The target is a DUF2283 domain-containing protein from a Thermoprotei archaeon.

Target sequence: MRVMYDNRHDILYLIFKEDHAHDTVEVCEDVYVEFNERGEVIGIEIWRASELIIRPIVSEIAKEIQSFLVKVNKINK

Starting binder sequence: RRRKKKMDLSEEDVENIAEVVVLFAKLGASKAVEIGARLVAAASPESRERVMRRVEEKLGEKYPEALERLKRVYRRLQ

In silico complex, binder last:
Amino acid sequence: MRVMYDNRHDILYLIFKEDHAHDTVEVCEDVYVEFNERGEVIGIEIWRASELIIRPIVSEIAKEIQSFLVKVNKINK
Amino acid sequence: RRRKKKMDLSEEDVENIAEVVVLFAKLGASKAVEIGARLVAAASPESRERVMRRVEEKLGEKYPEALERLKRVYRRLQ
Repeated sequence: MRVMYDNRHDILYLIFKEDHAHDTVEVCEDVYVEFNERGEVIGIEIWRASELIIRPIVSEIAKEIQSFLVKVNKINK
Repeated sequence: RRRKKKMDLSEEDVENIAEVVVLFAKLGASKAVEIGARLVAAASPESRERVMRRVEEKLGEKYPEALERLKRVYRRLQ
């Protein structure tokens, strides 16, 4: 699997095969699976990837950091 | 065809989809886990069972919390 990010359009591409997209299935909003003419999965597109993937990951990290800082404050008292 | 329909997946497609589902389940953020679960749910009933089996094998012993989060979200989509 090759991973490519188009920062211009904010699209994350997960690529299994280098081939022409023939059919597309919308999995949910902003998430698409691409198929070649033989019906094989060639890739997955995630649109607005900064919002859907990056921001939620950063938010989870921030929660862990805040929990750690609360713990450090207790220890320092 | 551009309509939403359930994906019939070959063995190779099952492996590739499962790899992405595993990746997103391990990320742990709720949006990533939801995308993973929706990828499974987008498969036909037969294909989604095969994908989940591969996901369970890959996450199994090392990432039990990620697997449980994914399964919880996936069951809500059923």

All structures and binding outcomes here are computed predictions, not measurements.

## Variant 1: p.Arg50Gln

Binder Arg50, in helix 3, has no lasting contact with the target. Is complex formation favoured or disfavoured by p.Arg50Gln, compared with the incumbent (the best design so far, here the starting binder)?

Prediction: Neither; formation is essentially unaffected. Gln50 also stays clear of the target, so the lost positive charge probably has no partner to miss. The incumbent stays.

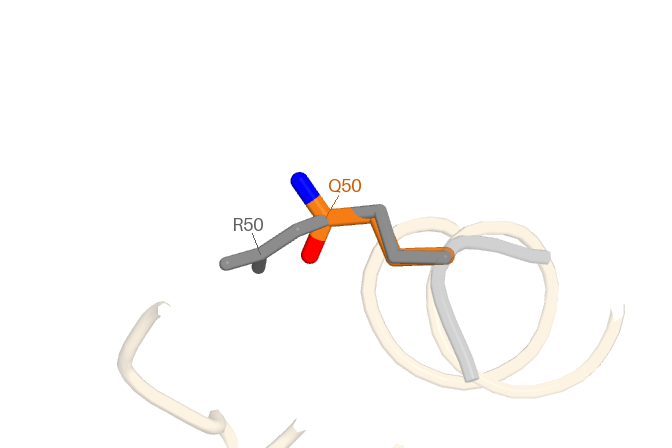
Binder mutation p.Arg50Gln, with the old side chain in gray and the new in orange; target residues, blue in these close-ups, are too distant to appear. Only one of the repeated predictions is pictured each time, with dashes for its possible hydrogen bonds; only those that persist from model to model count as bonds in the text.

## Variant 2: p.Arg3Met

Arg3 lies in the binder's N-terminal loop and has no stable partner on the target. How would binding shift if the binder took on p.Arg3Met?

Prediction: It would probably not shift. Met3 finds no partner either, and a hydrophobic side chain presumably offers little without a surface to rest against. Arg3 is retained.

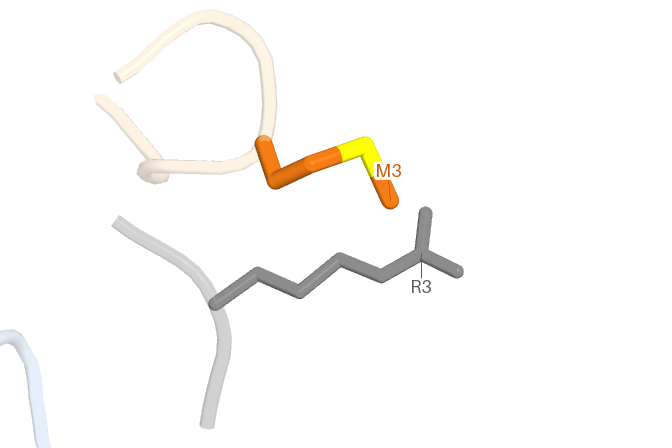
Binder mutation p.Arg3Met, with the old binder laid onto the new pose and no target residue near enough to draw.

## Variant 3: p.Ala29Lys

Binder Ala29, in the loop between helices 1 and 2, rests against target Pro56. How does p.Ala29Lys change affinity for the target?

Prediction: Probably lowers it. Lys29 keeps the Pro56 contact and reaches target Glu60, packing against it and forming a salt bridge, so the contacts alone do not explain the decline. An exposed ion pair may repay too little of the cost of restraining a long, flexible side chain. The incumbent keeps Ala29.

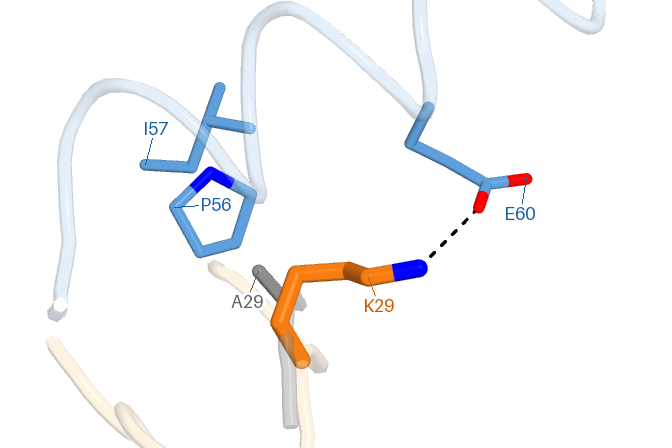
Binder mutation p.Ala29Lys beside target Pro56, Ile57 and Glu60.

## Variant 4: p.Ile35Glu

Ile35, in binder helix 2, lies against Val31 on a target strand. Is complex formation favoured or disfavoured by p.Ile35Glu?

Prediction: Strongly disfavoured. The variant has no reliable bound arrangement from which to read contacts. The likely cause is that a carboxylate must give up water to sit against a hydrophobic surface that offers no compensating charge. Ile35 stays.

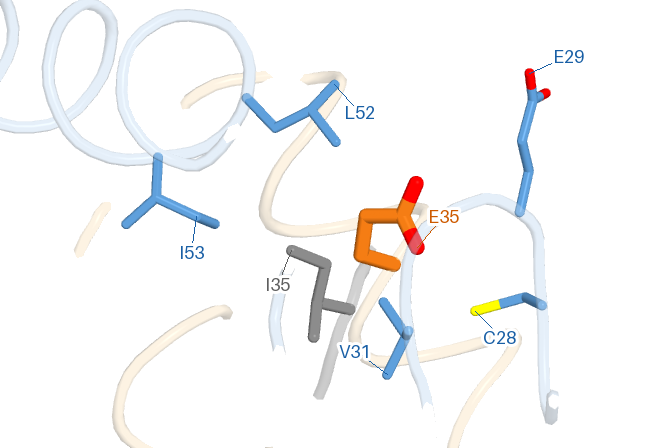
Binder mutation p.Ile35Glu with target Cys28, Glu29, Val31, Leu52 and Ile53.

## Variant 5: p.Arg38Phe

Arg38, further along binder helix 2, leans on target Cys28. How would binding shift if the binder took on p.Arg38Phe?

Prediction: It would probably stay about the same. Phe38 leans on Cys28 too. An arginine and an aromatic ring can both supply a broad contact surface, which suggests that the charge matters little here. The mutation is not carried forward.

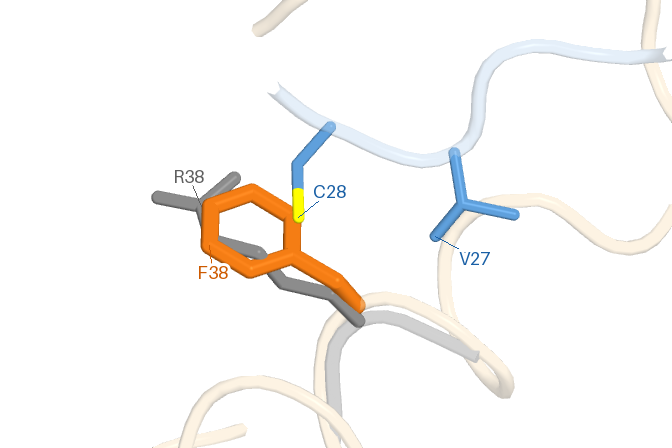
Binder mutation p.Arg38Phe next to target Val27 and Cys28.

## Variant 6: p.Lys31Thr

Binder Lys31, near the start of helix 2, packs against Leu52 in a target helix. How does p.Lys31Thr change affinity for the target?

Prediction: Probably raises it. Thr31 forms a hydrogen bond to the backbone of Leu52, presumably through its hydroxyl. A short side chain making a directional bond plausibly holds this spot better than a flexible lysine does. This variant becomes the incumbent.

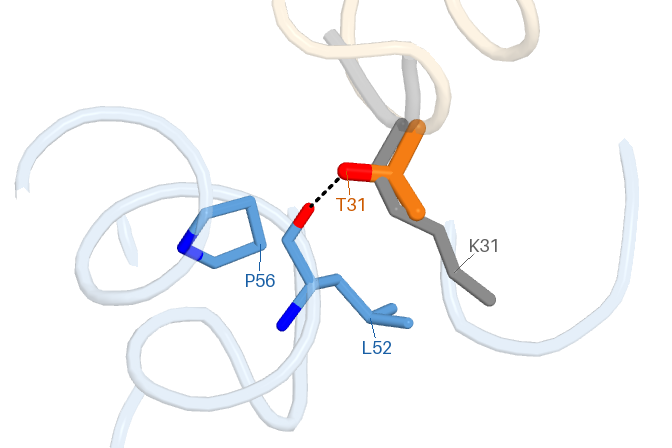
Binder mutation p.Lys31Thr with target Leu52 and Pro56.

## Variant 7: p.Leu39Ala

Leu39, in binder helix 2, nestles against Val27 and Ile44 on the target's strands. Is complex formation favoured or disfavoured by p.Leu39Ala?

Prediction: Disfavoured, by a wide margin. No dependable placement of the binder emerges. Alanine suits a helix, but its methyl group probably cannot span the distance to these hydrophobic residues and leaves a hollow in the interface. Leu39 is kept.

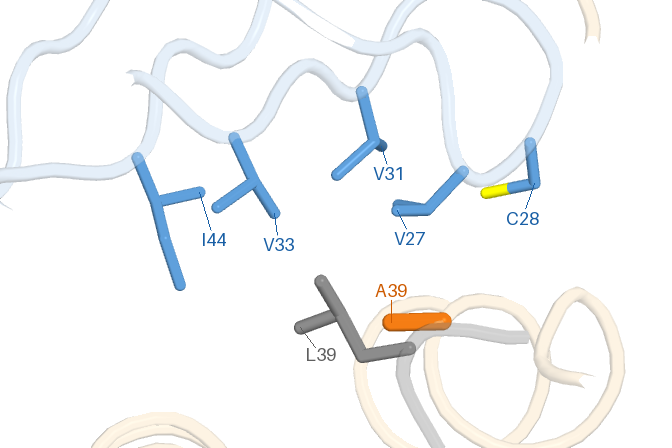
Binder mutation p.Leu39Ala among target Val27, Cys28, Val31, Val33 and Ile44.

## Variant 8: p.Ile17Asn

Ile17, in binder helix 1, only grazes target Val41 and Ile44. How would binding shift if the binder took on p.Ile17Asn?

Prediction: It would likely weaken sharply. The modelled complex becomes too uncertain to interpret. Such light contacts hardly account for so large a loss. Ile17 may also support the binder's own fold or help exclude water from the interface, and a polar amide would do either job poorly. The incumbent is unchanged.

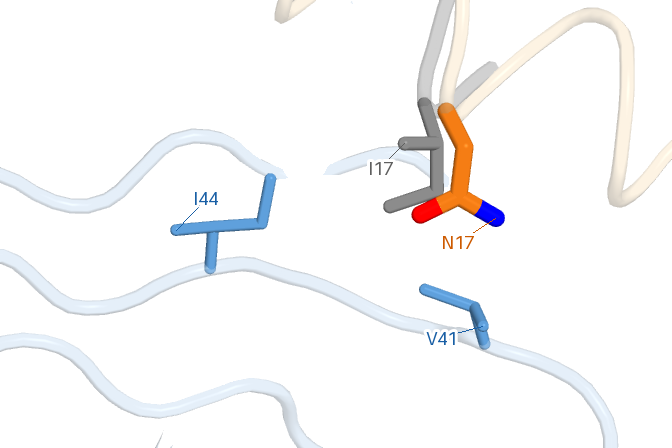
Binder mutation p.Ile17Asn, with the variant laid onto the earlier design's pose near target Val41 and Ile44.

## Variant 9: p.Thr31Ile

The incumbent's Thr31 is hydrogen-bonded to the backbone of target Leu52. How does p.Thr31Ile change affinity for the target?

Prediction: Probably lowers it greatly. Ile31 packs against Leu52 and Pro56 but has no hydroxyl, and the hydrogen bond disappears. Binder Ala29 also loses target Pro56, and binder Ile35 loses a contact it has in the incumbent with target Ile46.

Both lysine and isoleucine pack here and both fare worse than threonine, which points to the value of the hydrogen bond. Isoleucine's branched bulk may additionally push its neighbours off the target. Thr31 remains.

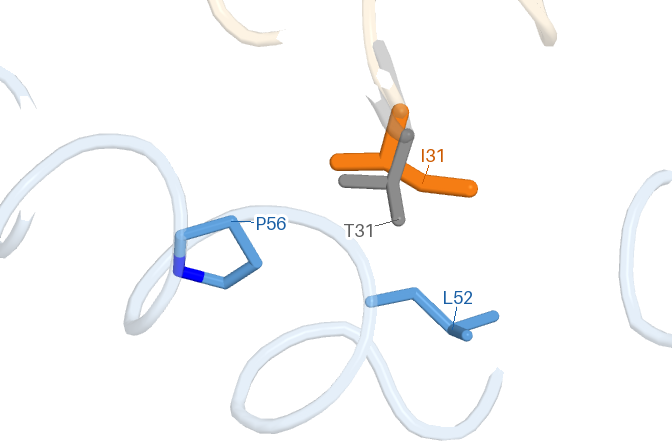
Binder mutation p.Thr31Ile beside target Leu52 and Pro56.

## Variant 10: p.Ala32Val

Ala32, in binder helix 2, just brushes target Leu52 and Ile53. Is complex formation favoured or disfavoured by p.Ala32Val?

Prediction: Favoured. Val32 packs against Ile53 and Ile57 on the target's helical surface, and binder Phe24 gains a contact with target Leu14. The added methyl groups seem to fill hydrophobic space that alanine leaves open, perhaps seating the binder more snugly. This variant, carrying both Thr31 and Val32, takes over as the incumbent.

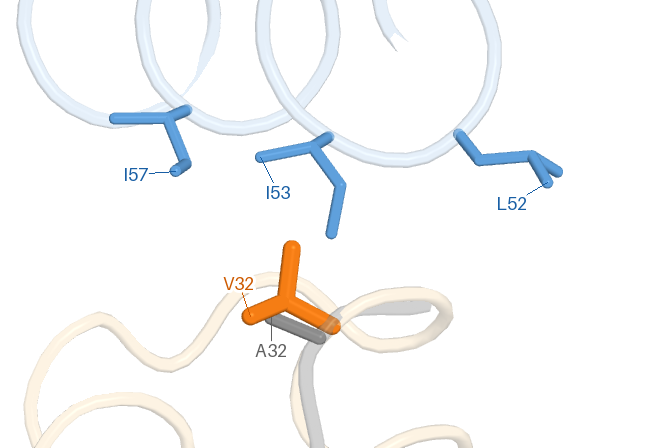
Binder mutation p.Ala32Val with target Leu52, Ile53 and Ile57.

## Variant 11: p.Asp13Ser

Asp13, in binder helix 1, touches Val41 in a target loop and hydrogen-bonds to its backbone. How would binding shift if the binder took on p.Asp13Ser?

Prediction: It would probably not move appreciably. Ser13 preserves both the packing and the hydrogen bond. The position appears to be served by a small polar group, with or without a negative charge. The incumbent keeps Asp13.

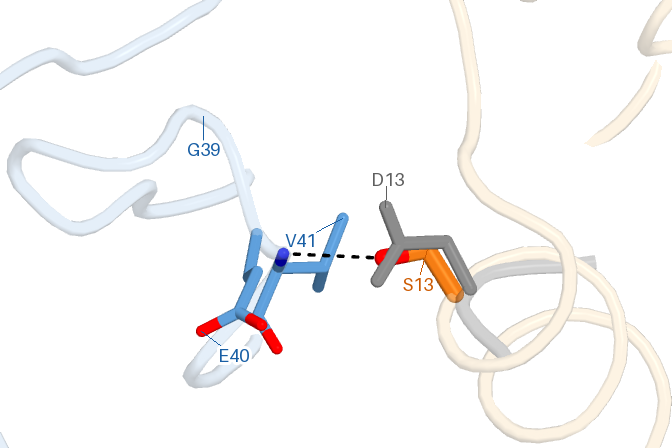
Binder mutation p.Asp13Ser near target Gly39, Glu40 and Val41.

## Variant 12: p.Ser30Pro

Ser30 begins binder helix 2 and makes no persistent contact with the target. How does p.Ser30Pro change affinity for the target?

Prediction: Probably leaves it unchanged. Pro30 skims target Glu60, while binder Ala29 gains target Ile57 and binder Ile35 loses target Ile46. These small changes may offset one another, and proline is generally tolerated at the start of a helix. Ser30 stays.

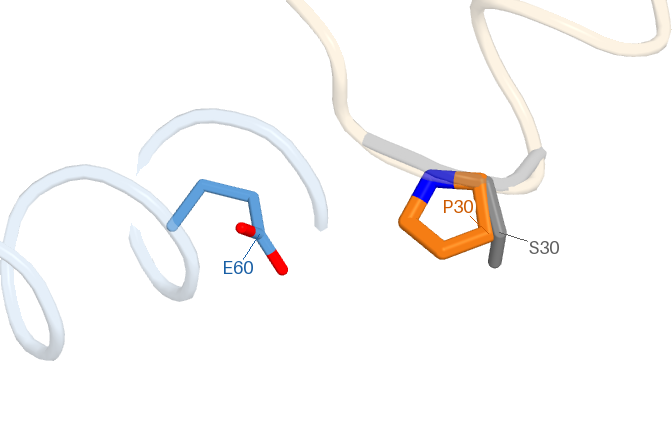
Binder mutation p.Ser30Pro with target Glu60.

## Variant 13: p.Lys4Arg

Lys4, in the binder's N-terminal loop, has no regular contact with the target. Is complex formation favoured or disfavoured by p.Lys4Arg?

Prediction: Neither; formation is much as before. Arg4 keeps the positive charge and comes only lightly against target Val25 and Phe35, probably too lightly to matter. The mutation is not adopted.

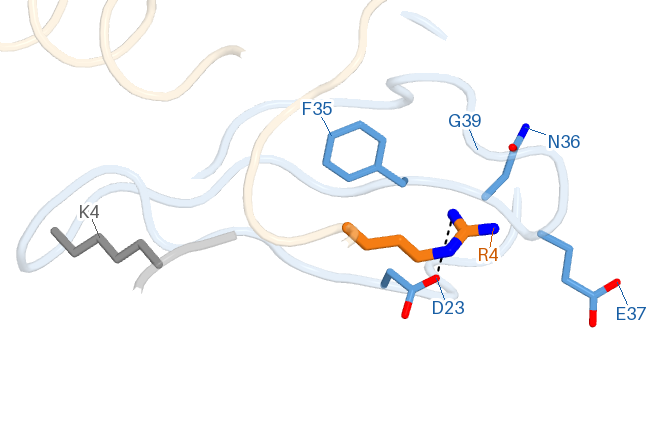
Binder mutation p.Lys4Arg, with the old binder laid onto the new pose, near target Asp23, Phe35, Asn36, Glu37 and Gly39.

## Variant 14: p.Lys5Arg

In the incumbent, Lys5 of the same loop rests on target Val25. How would binding shift if the binder took on p.Lys5Arg?

Prediction: It would probably hold steady. Arg5 makes only glancing contact with target Asp23 and Val25, without a salt bridge. Loosening the Val25 contact at no evident cost suggests that this residue contributes little. Lys5 is retained.

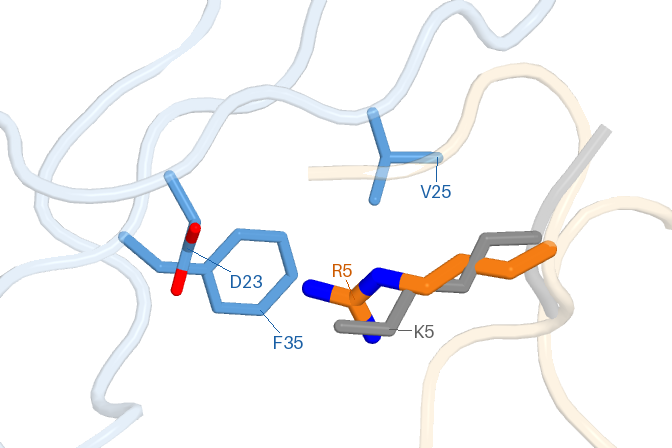
Binder mutation p.Lys5Arg with target Asp23, Val25 and Phe35.

## Variant 15: p.Asn16His

Asn16, in binder helix 1, sits against target Phe16. How does p.Asn16His change affinity for the target?

Prediction: Probably leaves it about where it is. His16 meets the same phenylalanine, while binder Asp13 picks up target Glu40 and binder Ile35 parts from target Ile46. An amide and an imidazole are both flat and polar, and seem to cover the aromatic ring similarly well. The incumbent stands.

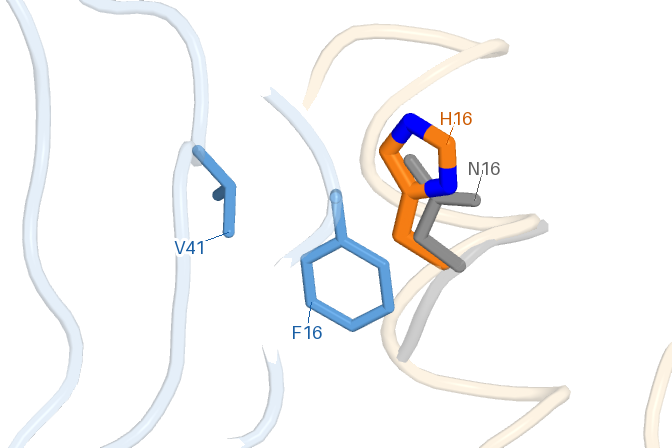
Binder mutation p.Asn16His beside target Phe16 and Val41.

## Variant 16: p.Arg3Asn

The incumbent still carries Arg3 in its N-terminal loop, with no settled target contact. Is complex formation favoured or disfavoured by p.Arg3Asn?

Prediction: Neither; there is no real change. Asn3 does not engage the target. Charged, hydrophobic and neutral polar residues all fare alike here, as expected of a position outside the interface. Arg3 stays.

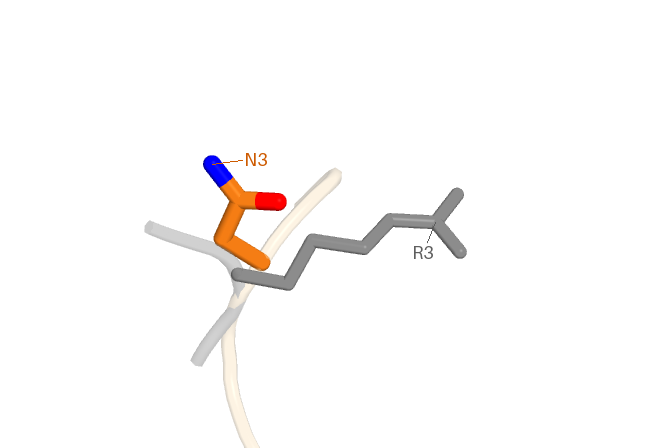
Binder mutation p.Arg3Asn, with no target residue close enough to show.

## What the target wants

The best design overall is variant 10, which carries p.Lys31Thr and p.Ala32Val. It is predicted to bind far better than the starting binder, with a confidently modelled interface.

Its sequence: RRRKKKMDLSEEDVENIAEVVVLFAKLGASTVVEIGARLVAAASPESRERVMRRVEEKLGEKYPEALERLKRVYRRLQ

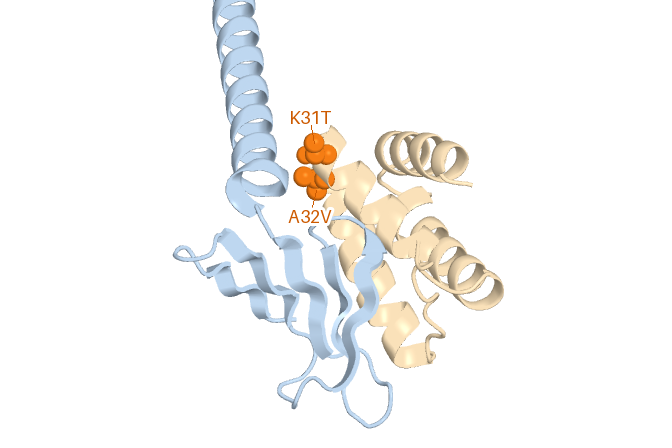
The whole final complex, with the target in pale blue, the binder in pale orange, and the side chains changed by p.Lys31Thr and p.Ala32Val as orange spheres.

The predictions favour a largely hydrophobic face built from binder helices 1 and 2. Ile35 covers target Val31 and Ile46, Leu39 covers target Val27 and Ile44, and Val32 fits against target Ile53 and Ile57. These positions, along with binder Ile17, appear to need aliphatic side chains of sufficient size.

Other binder residues extend this face in the model, although no variant tests them. Met7 meets target Val25, Val33 and Phe35; Val20 meets Leu14, Phe16 and Ile44; and Phe24 meets Leu14, Ile46 and Ile53. Binder Leu27 and Ala42 rest on target Ile57 and Val27, respectively.

Among polar contacts, the predictions favour threonine at binder position 31, bonded to the backbone of target Leu52. Either aspartate or serine at position 13 serves the backbone of target Val41. Binder Glu12 forms an untested salt bridge with target Lys17, while lying near the like-charged Glu40. Binder positions 3, 4, 5, 16, 30, 38 and 50 tolerate the substitutions tried, without predicted gain.

The predictions argue against a negative charge at binder position 35, a polar amide at 17, a cut to alanine at 39 and hydrophobic bulk at 31. They also prefer alanine to lysine at 29, despite lysine's salt bridge. This target appears to reward a close hydrophobic fit and a well-placed backbone hydrogen bond more than added contacts at the rim.